# A minibinder for the GCN5 N-acetyltransferase of Plesiomonas

The surface covered by the binder on the GCN5 N-acetyltransferase of Plesiomonas centred on a helix bearing arginine, lysine, histidine and serine side chains. Beside it lay a nonpolar patch of methionine and phenylalanine, with loops at its margins. All structures and binding outcomes described here were predicted by computation, not measured.

Target sequence: MKIECLSAHPHLIDHIARWHFDEWHSLYPDRTLDDFAADLRESLGEHAVPSTWLIFHQGELSGTAAVLQHDMETNRELTPWLANVYIKQDKRGLGLGRKVVHHVMSAHGKQSDEPLFLFTEDQQAFYQSMGWQEIKQECYANKPVSVMQFIPASRTDIVA

Starting binder, 64 residues: VREPFDYEEFDRLMDELFDARSEEEARRVAEKLREMERRAGSSAQLRAVLRGDVDLYYGYQNRR

Structure prediction before any mutation:
């Protein structure tokens, strides 16, 4: 398993945009494949937000995870977000999702003491096992979802 | 003496845990993580790893 940032592989954007489009287009019927690709291009800088991480398994691009400034149209006061967590169907059950999410959580904690947020329809137990806590539930795009947070271990106790 | 949480050490130990080839190796890494927690305090991420023990993280490298 190998994790690399999207900025090292800009030639993969159109392929990944197809993955994200096929996975999430039904939630965003007005967004095109090109819109998904444009969002990925925003991750090409050396900034922490937005950023996109790629996981490779046996040399094959196998999944993604991203940090975005905004993800829900509700809860816009919450930022930043873990988003675009995707593992290819034939690569699931191999620990790749757990590894790439752990990497993103660590990368965020190295450069921020702010909470990181996510929302999920059905992956609450997975994220809870990784140290995320549900902060509320709401109906979003006609589905019940959990909004969850991760609080990094940075200087929350004594650092001014 | 309190130290900041060492994300670089944590990342190295997590890589060792994901790459562990036996339960014995995974338990040795988990003990290093416990020592790190005692020295520098903890995080929600580290506590979750230690609560899950070896079963959630190792053995994936043995898949064919």
């Amino acid at each position: 398993m190998k994790i690399e940032c999207l900025s090292a592989h800009p030639h993969l954007i159109d392929h990944i945009a197809r993955w994200h489009f096929d996975e999430w287009h039904s939630l965003y019927p007005d967004r095109t494949l090109d819109d998904f690709a444009a969002d990925l291009r925003e991750s090409l800088g050396e900034h922490a937000v937005p950023s996109t991480w790629l996981i490779f398994h046996q040399g094959e691009l196998s999944g993604t995870a991203a940090v975005l400034q905004h993800d829900m149209e509700t809860n816009r006061e919450l930022t930043p977000w873990l988003a675009n967590v995707y593992i290819k169907q034939d690569k699931r059950g191999l620990g790749l999702g757990r590894k790439v999410v752990h990497h993103v959580m660590s990368a965020h904690g190295k450069q921020s003491d702010e909470p990181l947020f996510l929302f999920t329809e059905d992956q609450q137990a997975f994220y809870q096992s990784m140290g995320w806590q549900e902060i509320k539930q709401e109906c979003y795009a006609n589905k019940p979802v959990s909004v969850m947070q991760f609080i990094p271990a940075s200087r929350t106790d004594i650092v001014a | 003496v309190r130290e900041p949480f060492d994300y670089e050490e944590f990342d190295r130990l997590m890589d060792e845990l994901f790459d562990a080839r036996s339960e014995e190796e995974a338990r040795r890494v988990a003990e290093k993580l416990r020592e790190m927690e005692r020295r520098a305090g903890s995080s929600a991420q580290l506590r979750a790893v230690l609560r899950g023990d070896v079963d959630l993280y190792y053995g994936y490298q043995n898949r064919r």

Each round applied one or two swaps to the parent, the best binder design up to that point.

## Round 1. Ser43→Ala

Ser43→Ala in the binder was expected to lower affinity sharply. Ser43, in the loop before the third helix, had rested against target Ala153, whereas the variant could not be placed reliably on the target. The swap removed only a hydroxyl group, and that contact did not explain so large an effect. The starting design remained the parent.

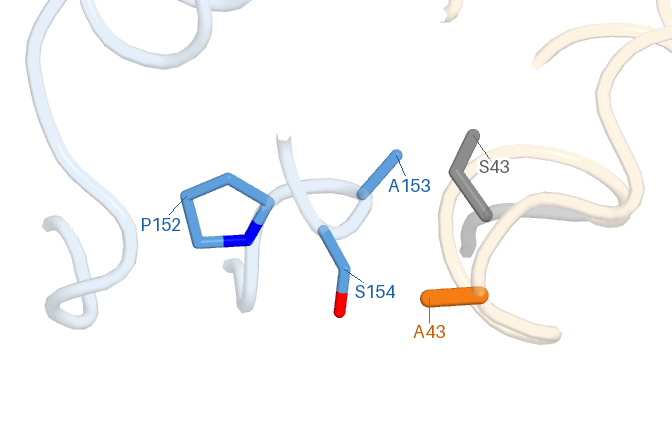
Ser43→Ala, with the old side chain gray, the new one orange, and target Pro152, Ala153 and Ser154 blue. Each close-up shows one of several predicted models, with close polar atoms joined by dashes; a bond that most other predictions lack is treated as absent in the text.

## Round 2. Ala40→Tyr

Once Ala40→Tyr was made, the binder was predicted to grip more loosely than the parent. Neither residue at this second-helix position touched the target consistently. Elsewhere, binder Gln45 lost its hydrogen bond to the backbone of target His102, and binder Tyr60 lost contact with target Leu94. The larger ring may have shifted the fit indirectly in this particular sequence, and the swap was set aside.

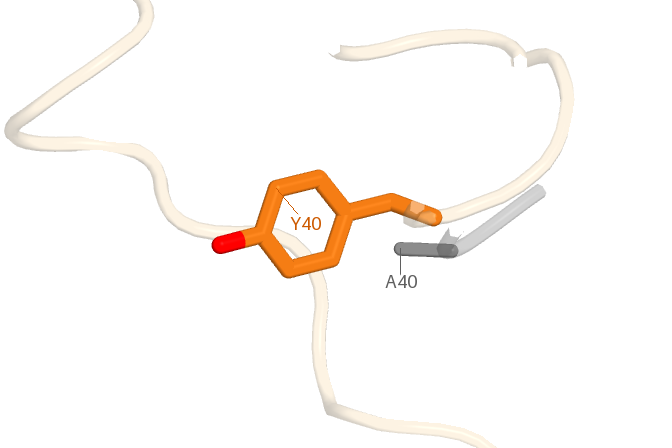
Ala40→Tyr, with no target residue near enough to be drawn.

## Round 3. Ser43→Ala and Gln61→Gly

With Ser43→Ala and Gln61→Gly in place, the target was predicted to be engaged far worse than by the parent. Ser43 had met target Ala153, while Gln61, in the binder's tail, had only grazed target Met1. No dependable binding position emerged. Glycine, which frees the backbone, evidently did not offset the loss seen with Ala43 alone, and the pair was dropped.

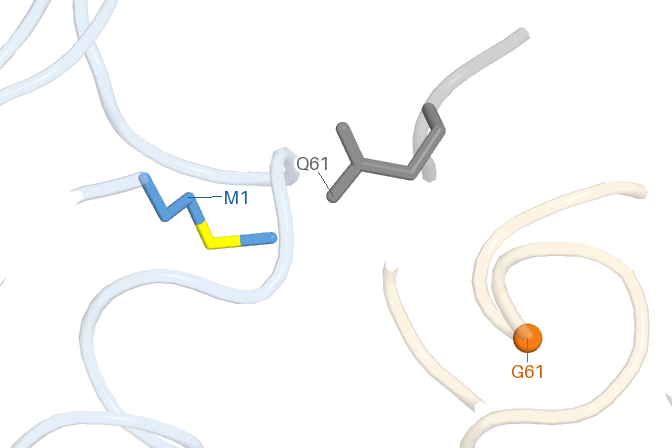
Gln61→Gly near target Met1, with the variant laid onto the parent's pose.

## Round 4. Phe18→Asp

For Phe18→Asp, the direction of predicted binding was steeply downward. Phe18, on the first helix, had lain against target Arg98 and Lys99, and the variant had no well-defined placement. An acid might seem suited to two basic neighbours, but arginine and lysine also have long hydrocarbon stems, which a ring probably covered better than a short carboxylate could. Phe18 was kept.

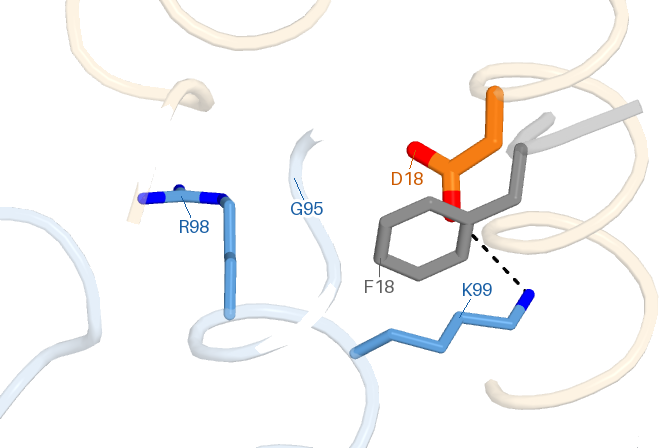
Phe18→Asp beside target Gly95, Arg98 and Lys99.

## Round 5. Gln45→Lys

Gln45→Lys seemed to diminish predicted affinity greatly. From the third helix, Gln45 had hydrogen-bonded to both the backbone and side chain of target His102 while fitting against target Met105 and Phe150. The lysine variant gave no trustworthy complex and was discarded. An amide can both donate and accept hydrogen bonds, whereas charged lysine only donates and was probably unwelcome beside nonpolar residues.

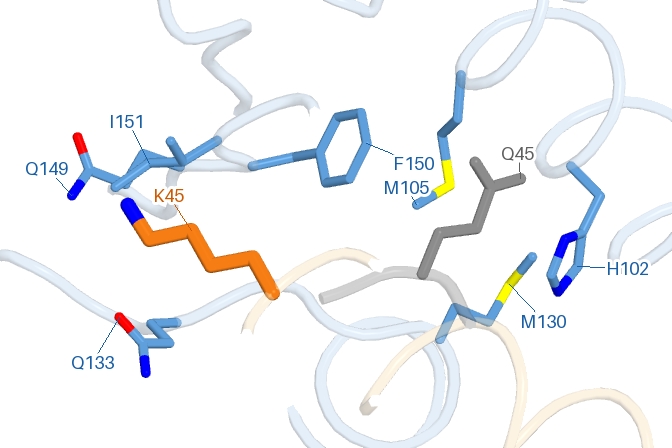
Gln45→Lys superimposed on the parent's pose, near target His102, Met105, Met130 and Phe150.

## Round 6. Ala40→Tyr and Ser43→Ala

When Ala40→Tyr and Ser43→Ala were modeled together, the complex was destabilized. In the parent, only Ser43 of the two had a steady partner, target Ala153. The variant's position was uncertain, so contacts could not explain why the loss was milder than with Ala43 alone. The parent was unchanged.

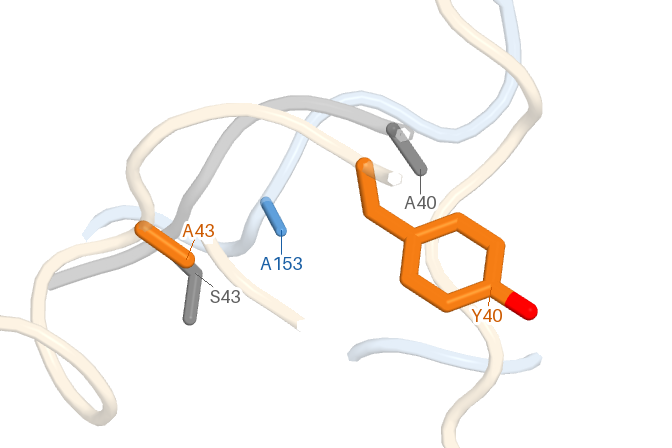
Ala40→Tyr and Ser43→Ala with target Ala153.

## Round 7. Ala30→Met and Ser43→Ala

Ala30→Met with Ser43→Ala was expected to raise affinity. Position 30, on the second helix, made no lasting target contact before or after, and Ala43 only brushed target Ala153. Binder Tyr60 gained contact with target Met1, while binder Tyr57 stopped packing against target His102 but kept its hydrogen bond there.

Only Met30 distinguished this variant from that of round 1, so it helped when Ala43 was present, although it was never tested alone. It may have altered packing within the binder, but the contacts did not establish a cause. This design became the parent.

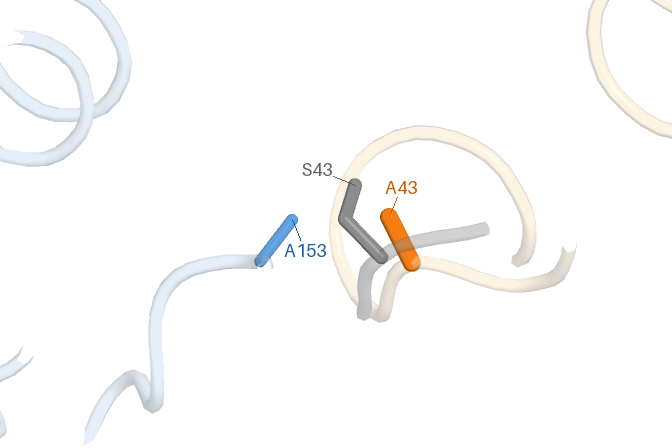
Ser43→Ala beside target Ala153.

## Round 8. Gln45→Glu

Once Gln45→Glu was made, the predicted grip was far looser than the new parent's. Gln45 had hydrogen-bonded to target His102 and Ser106 and packed against His102, Met105 and Phe150. Glutamate retained only the Phe150 contact. Binder Asp11 and Tyr57 also lost hydrogen bonds, and binder Tyr60 left target Met1. Glutamate has nearly the shape of glutamine, so its charge and inability to donate a hydrogen bond were the likely causes. Gln45 stayed.

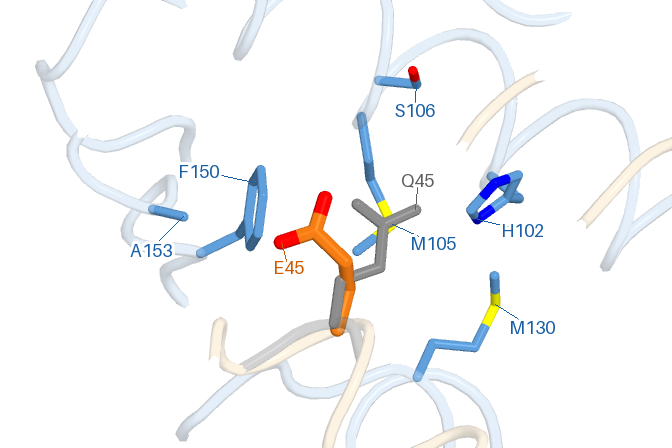
Gln45→Glu among target His102, Met105, Ser106 and Phe150.

## Round 9. Asp11→Gln and Leu56→Glu

With Asp11→Gln and Leu56→Glu in place, modeled engagement of the target was far worse. Asp11, on the first helix, had formed a salt bridge with target Lys110 and a hydrogen bond with target Ser106. Leu56, in the tail, had leaned on target Arg98. The variant lacked a reliable placement and was rejected. Losing either the charge pair or the nonpolar contact could have been responsible.

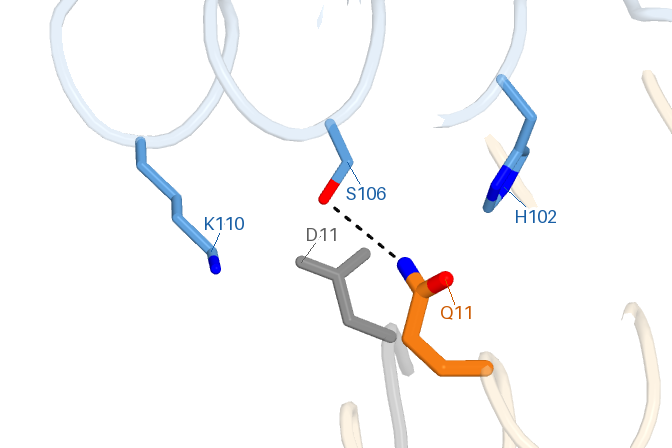
Asp11→Gln near target His102, Ser106 and Lys110.

## Round 10. Tyr7→Glu

Tyr7→Glu sent predicted binding sharply downward. Tyr7, on the first helix, had spanned target Ser106, Gly109, Lys110 and Ala153 and hydrogen-bonded to the Ala153 backbone. With glutamate, no clear binding arrangement was found. The small target residues probably left room for a broad ring, which a carboxylate could not replace despite the nearby lysine. Tyr7 was retained.

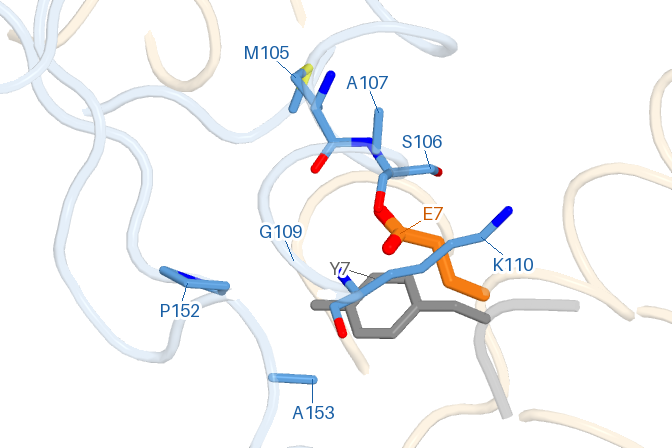
Tyr7→Glu laid onto the parent's pose, near target Ser106, Gly109, Lys110 and Ala153.

## Round 11. Tyr57→Phe

Tyr57→Phe seemed to diminish computed affinity. The ring of this tail residue still lay against target Arg98, but the hydrogen bond to target His102 disappeared with the hydroxyl. Binder Tyr60 also exchanged contact with target Met1 for target Gly93. The result suggested that the hydroxyl contributed in its own right, and tyrosine was kept.

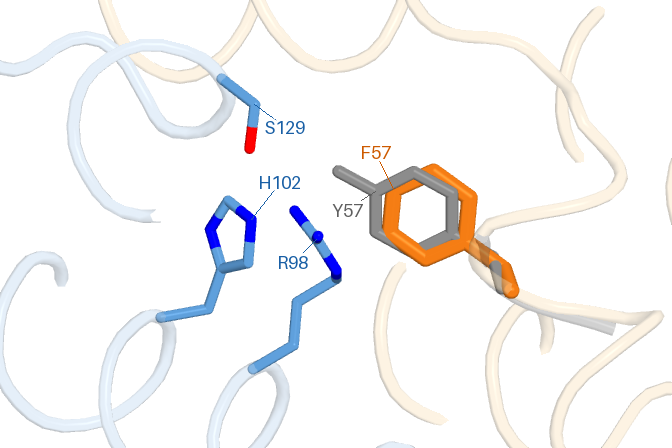
Tyr57→Phe with target Arg98, His102 and Ser129.

## Round 12. Gln45→Ser and Gln61→Arg

When Gln45→Ser and Gln61→Arg were modeled, the complex was greatly destabilized, and its geometry became uncertain. Serine was probably too short to reproduce the bonds from Gln45 to target His102 and Ser106. Gln61 had scarcely reached target Met1, which made position 45 the likelier cause, though the swaps were not separated. Neither was carried forward.

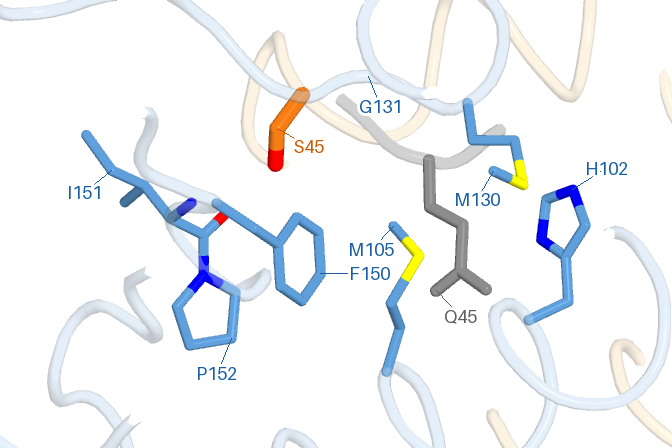
Gln45→Ser overlaid on the parent's pose, near target His102, Met105 and Phe150.

## Round 13. Phe18→Tyr and Arg64→Gln

Phe18→Tyr with Arg64→Gln was expected to lower affinity greatly. Tyr18 kept contact with target Lys99 but lost target Arg98, and binder Tyr57 lost its bond to target His102. The binder's last residue merely traded a glancing contact with target Gln58 for one with target Leu94. The added hydroxyl may have displaced the ring at position 18, but neither swap was isolated. Both were discarded.

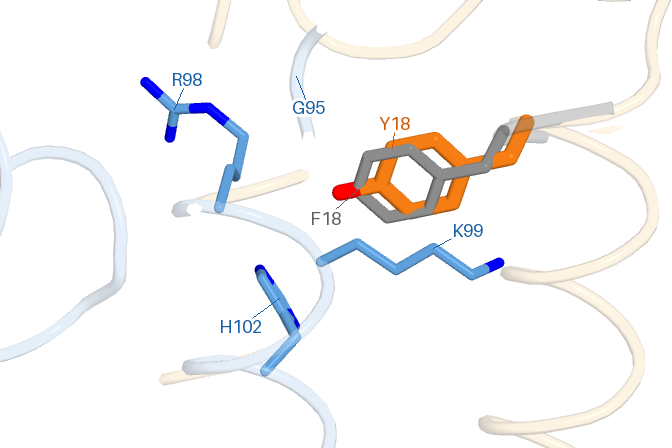
Phe18→Tyr beside target Gly95, Arg98, Lys99 and His102.

## Round 14. Phe5→Asn

Once Phe5→Asn was made, the binder was predicted to hold the target far more loosely. Phe5, in the loop before the first helix, had covered target Ala153, and the variant could not be positioned with confidence. A small polar amide was presumably a poor partner for the alanine methyl group. Phe5 remained.

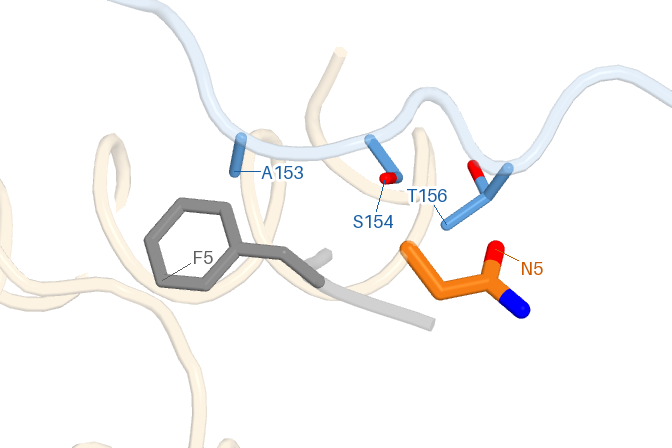
Phe5→Asn laid onto the parent's pose, near target Ala153, Ser154 and Thr156.

## Round 15. Phe5→Thr and Asp6→Tyr

With Phe5→Thr and Asp6→Tyr in place, predicted engagement was far poorer than the parent's. The ring over target Ala153 was again removed, while a new one appeared at loop position 6, which had lacked a steady partner. No convincing complex formed in the model, suggesting that a neighbouring aromatic residue could not substitute, although losing Asp6 may also have mattered. The pair was dropped.

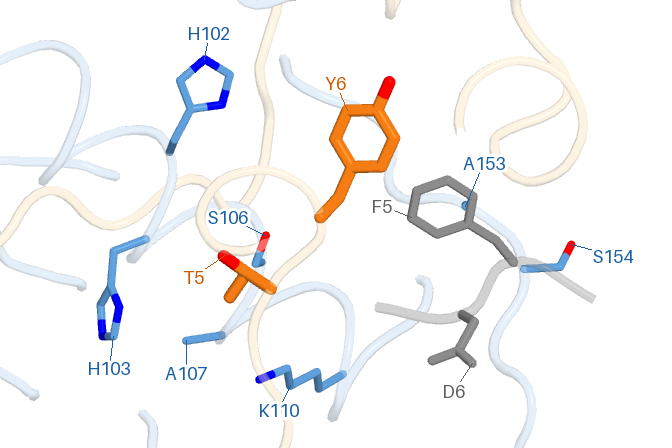
Phe5→Thr and Asp6→Tyr overlaid on the parent's pose, near target Ser106, Lys110, Ala153 and Ser154.

## Round 16. Tyr57→Asp

For Tyr57→Asp, predicted binding moved strongly downward. Tyr57 had packed against target Arg98 and bonded to target His102, whereas the variant had no secure placement. Aspartate could in principle pair with arginine, but it probably lacked the reach and surface of the ring. The swap was rejected.

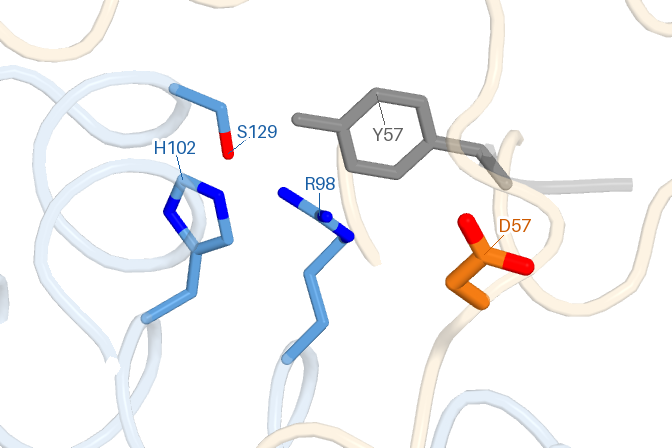
Tyr57→Asp superimposed on the parent's pose, near target Arg98, His102 and Ser129.

## Round 17. Ala40→Tyr

Ala40→Tyr seemed to enhance predicted affinity. Position 40 still had no persistent target contact, so the interface offered no direct explanation. The same swap had been unfavourable in round 2, but the parent now carried Met30 and Ala43. Its effect apparently depended on the surrounding sequence, perhaps through the packing of the second helix. This variant became the parent.

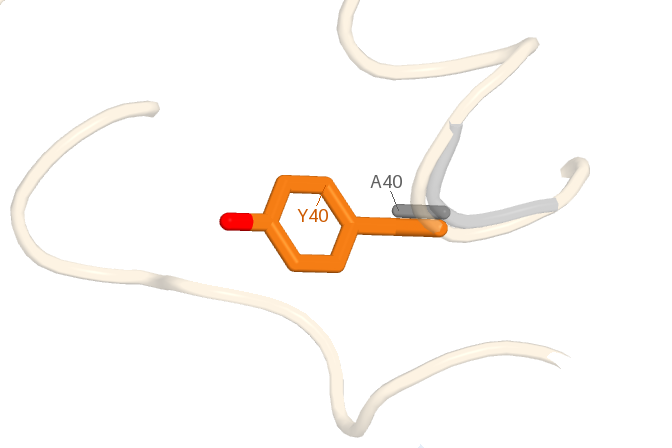
Ala40→Tyr, with no target residue close enough to appear.

## Round 18. Tyr57→Asn

When Tyr57→Asn was modeled, the complex was severely destabilized. The variant had no reliable position from which to replace the tyrosine's contacts with target Arg98 and His102, and it was discarded. Neutral asparagine and charged aspartate both brought large predicted losses, and phenylalanine a smaller one, which suggested that the ring mattered as well as the hydroxyl.

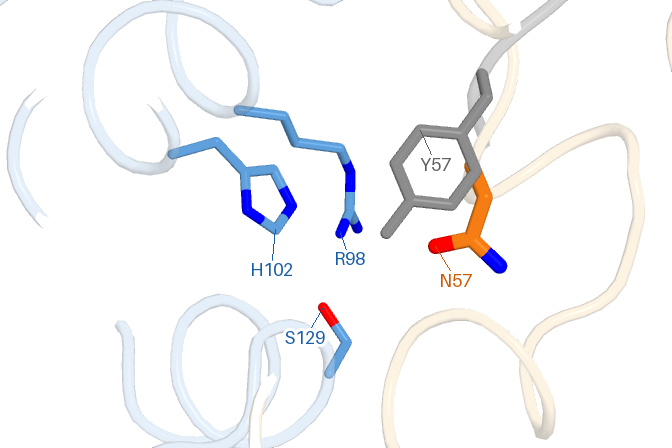
Tyr57→Asn beside target Arg98, His102 and Ser129.

## The final design

The best design came from round 17. It carried Ala30→Met, Ala40→Tyr and Ser43→Ala, had a confidently modeled interface, and was predicted to bind far better than the starting design.

Final sequence: VREPFDYEEFDRLMDELFDARSEEEARRVMEKLREMERRYGSAAQLRAVLRGDVDLYYGYQNRR

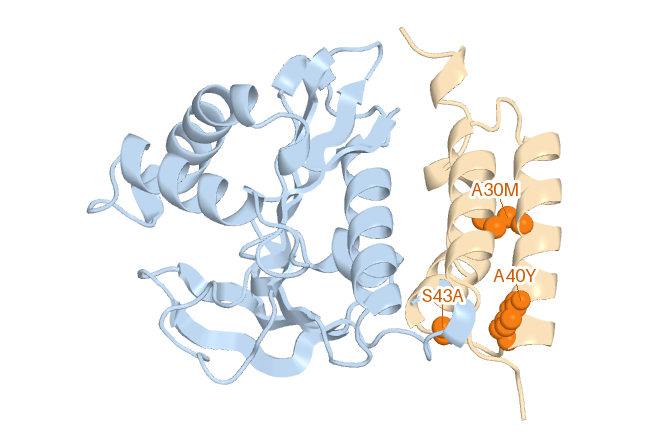
The final complex, with the target pale blue, the binder pale orange, and side chains that differ from the start as orange spheres.

## What this target wants from a binder

The predictions favoured aromatic side chains at four binder positions: Phe5 over target Ala153, Tyr7 between that residue and the target helix, Phe18 against target Arg98 and Lys99, and Tyr57 on target Arg98 with its hydroxyl reaching His102. At position 45 they favoured the neutral amide of glutamine, bonded to target His102 beside Met105 and Phe150.

The final model also retained salt bridges from binder Glu8 and Asp11 to target Lys110 and from binder Asp15 to target Lys99, along with binder Leu56 against target Arg98. None of these was tested alone.

The predictions argued against replacing interface rings with acids or small polar residues, even beside basic target side chains, and against either charge at position 45. Gains came from Met30, Tyr40 and Ala43, which lay outside the interface or at its edge. They were favoured in combination, since Tyr40 and Ala43 each lowered predicted binding when introduced alone into the starting design.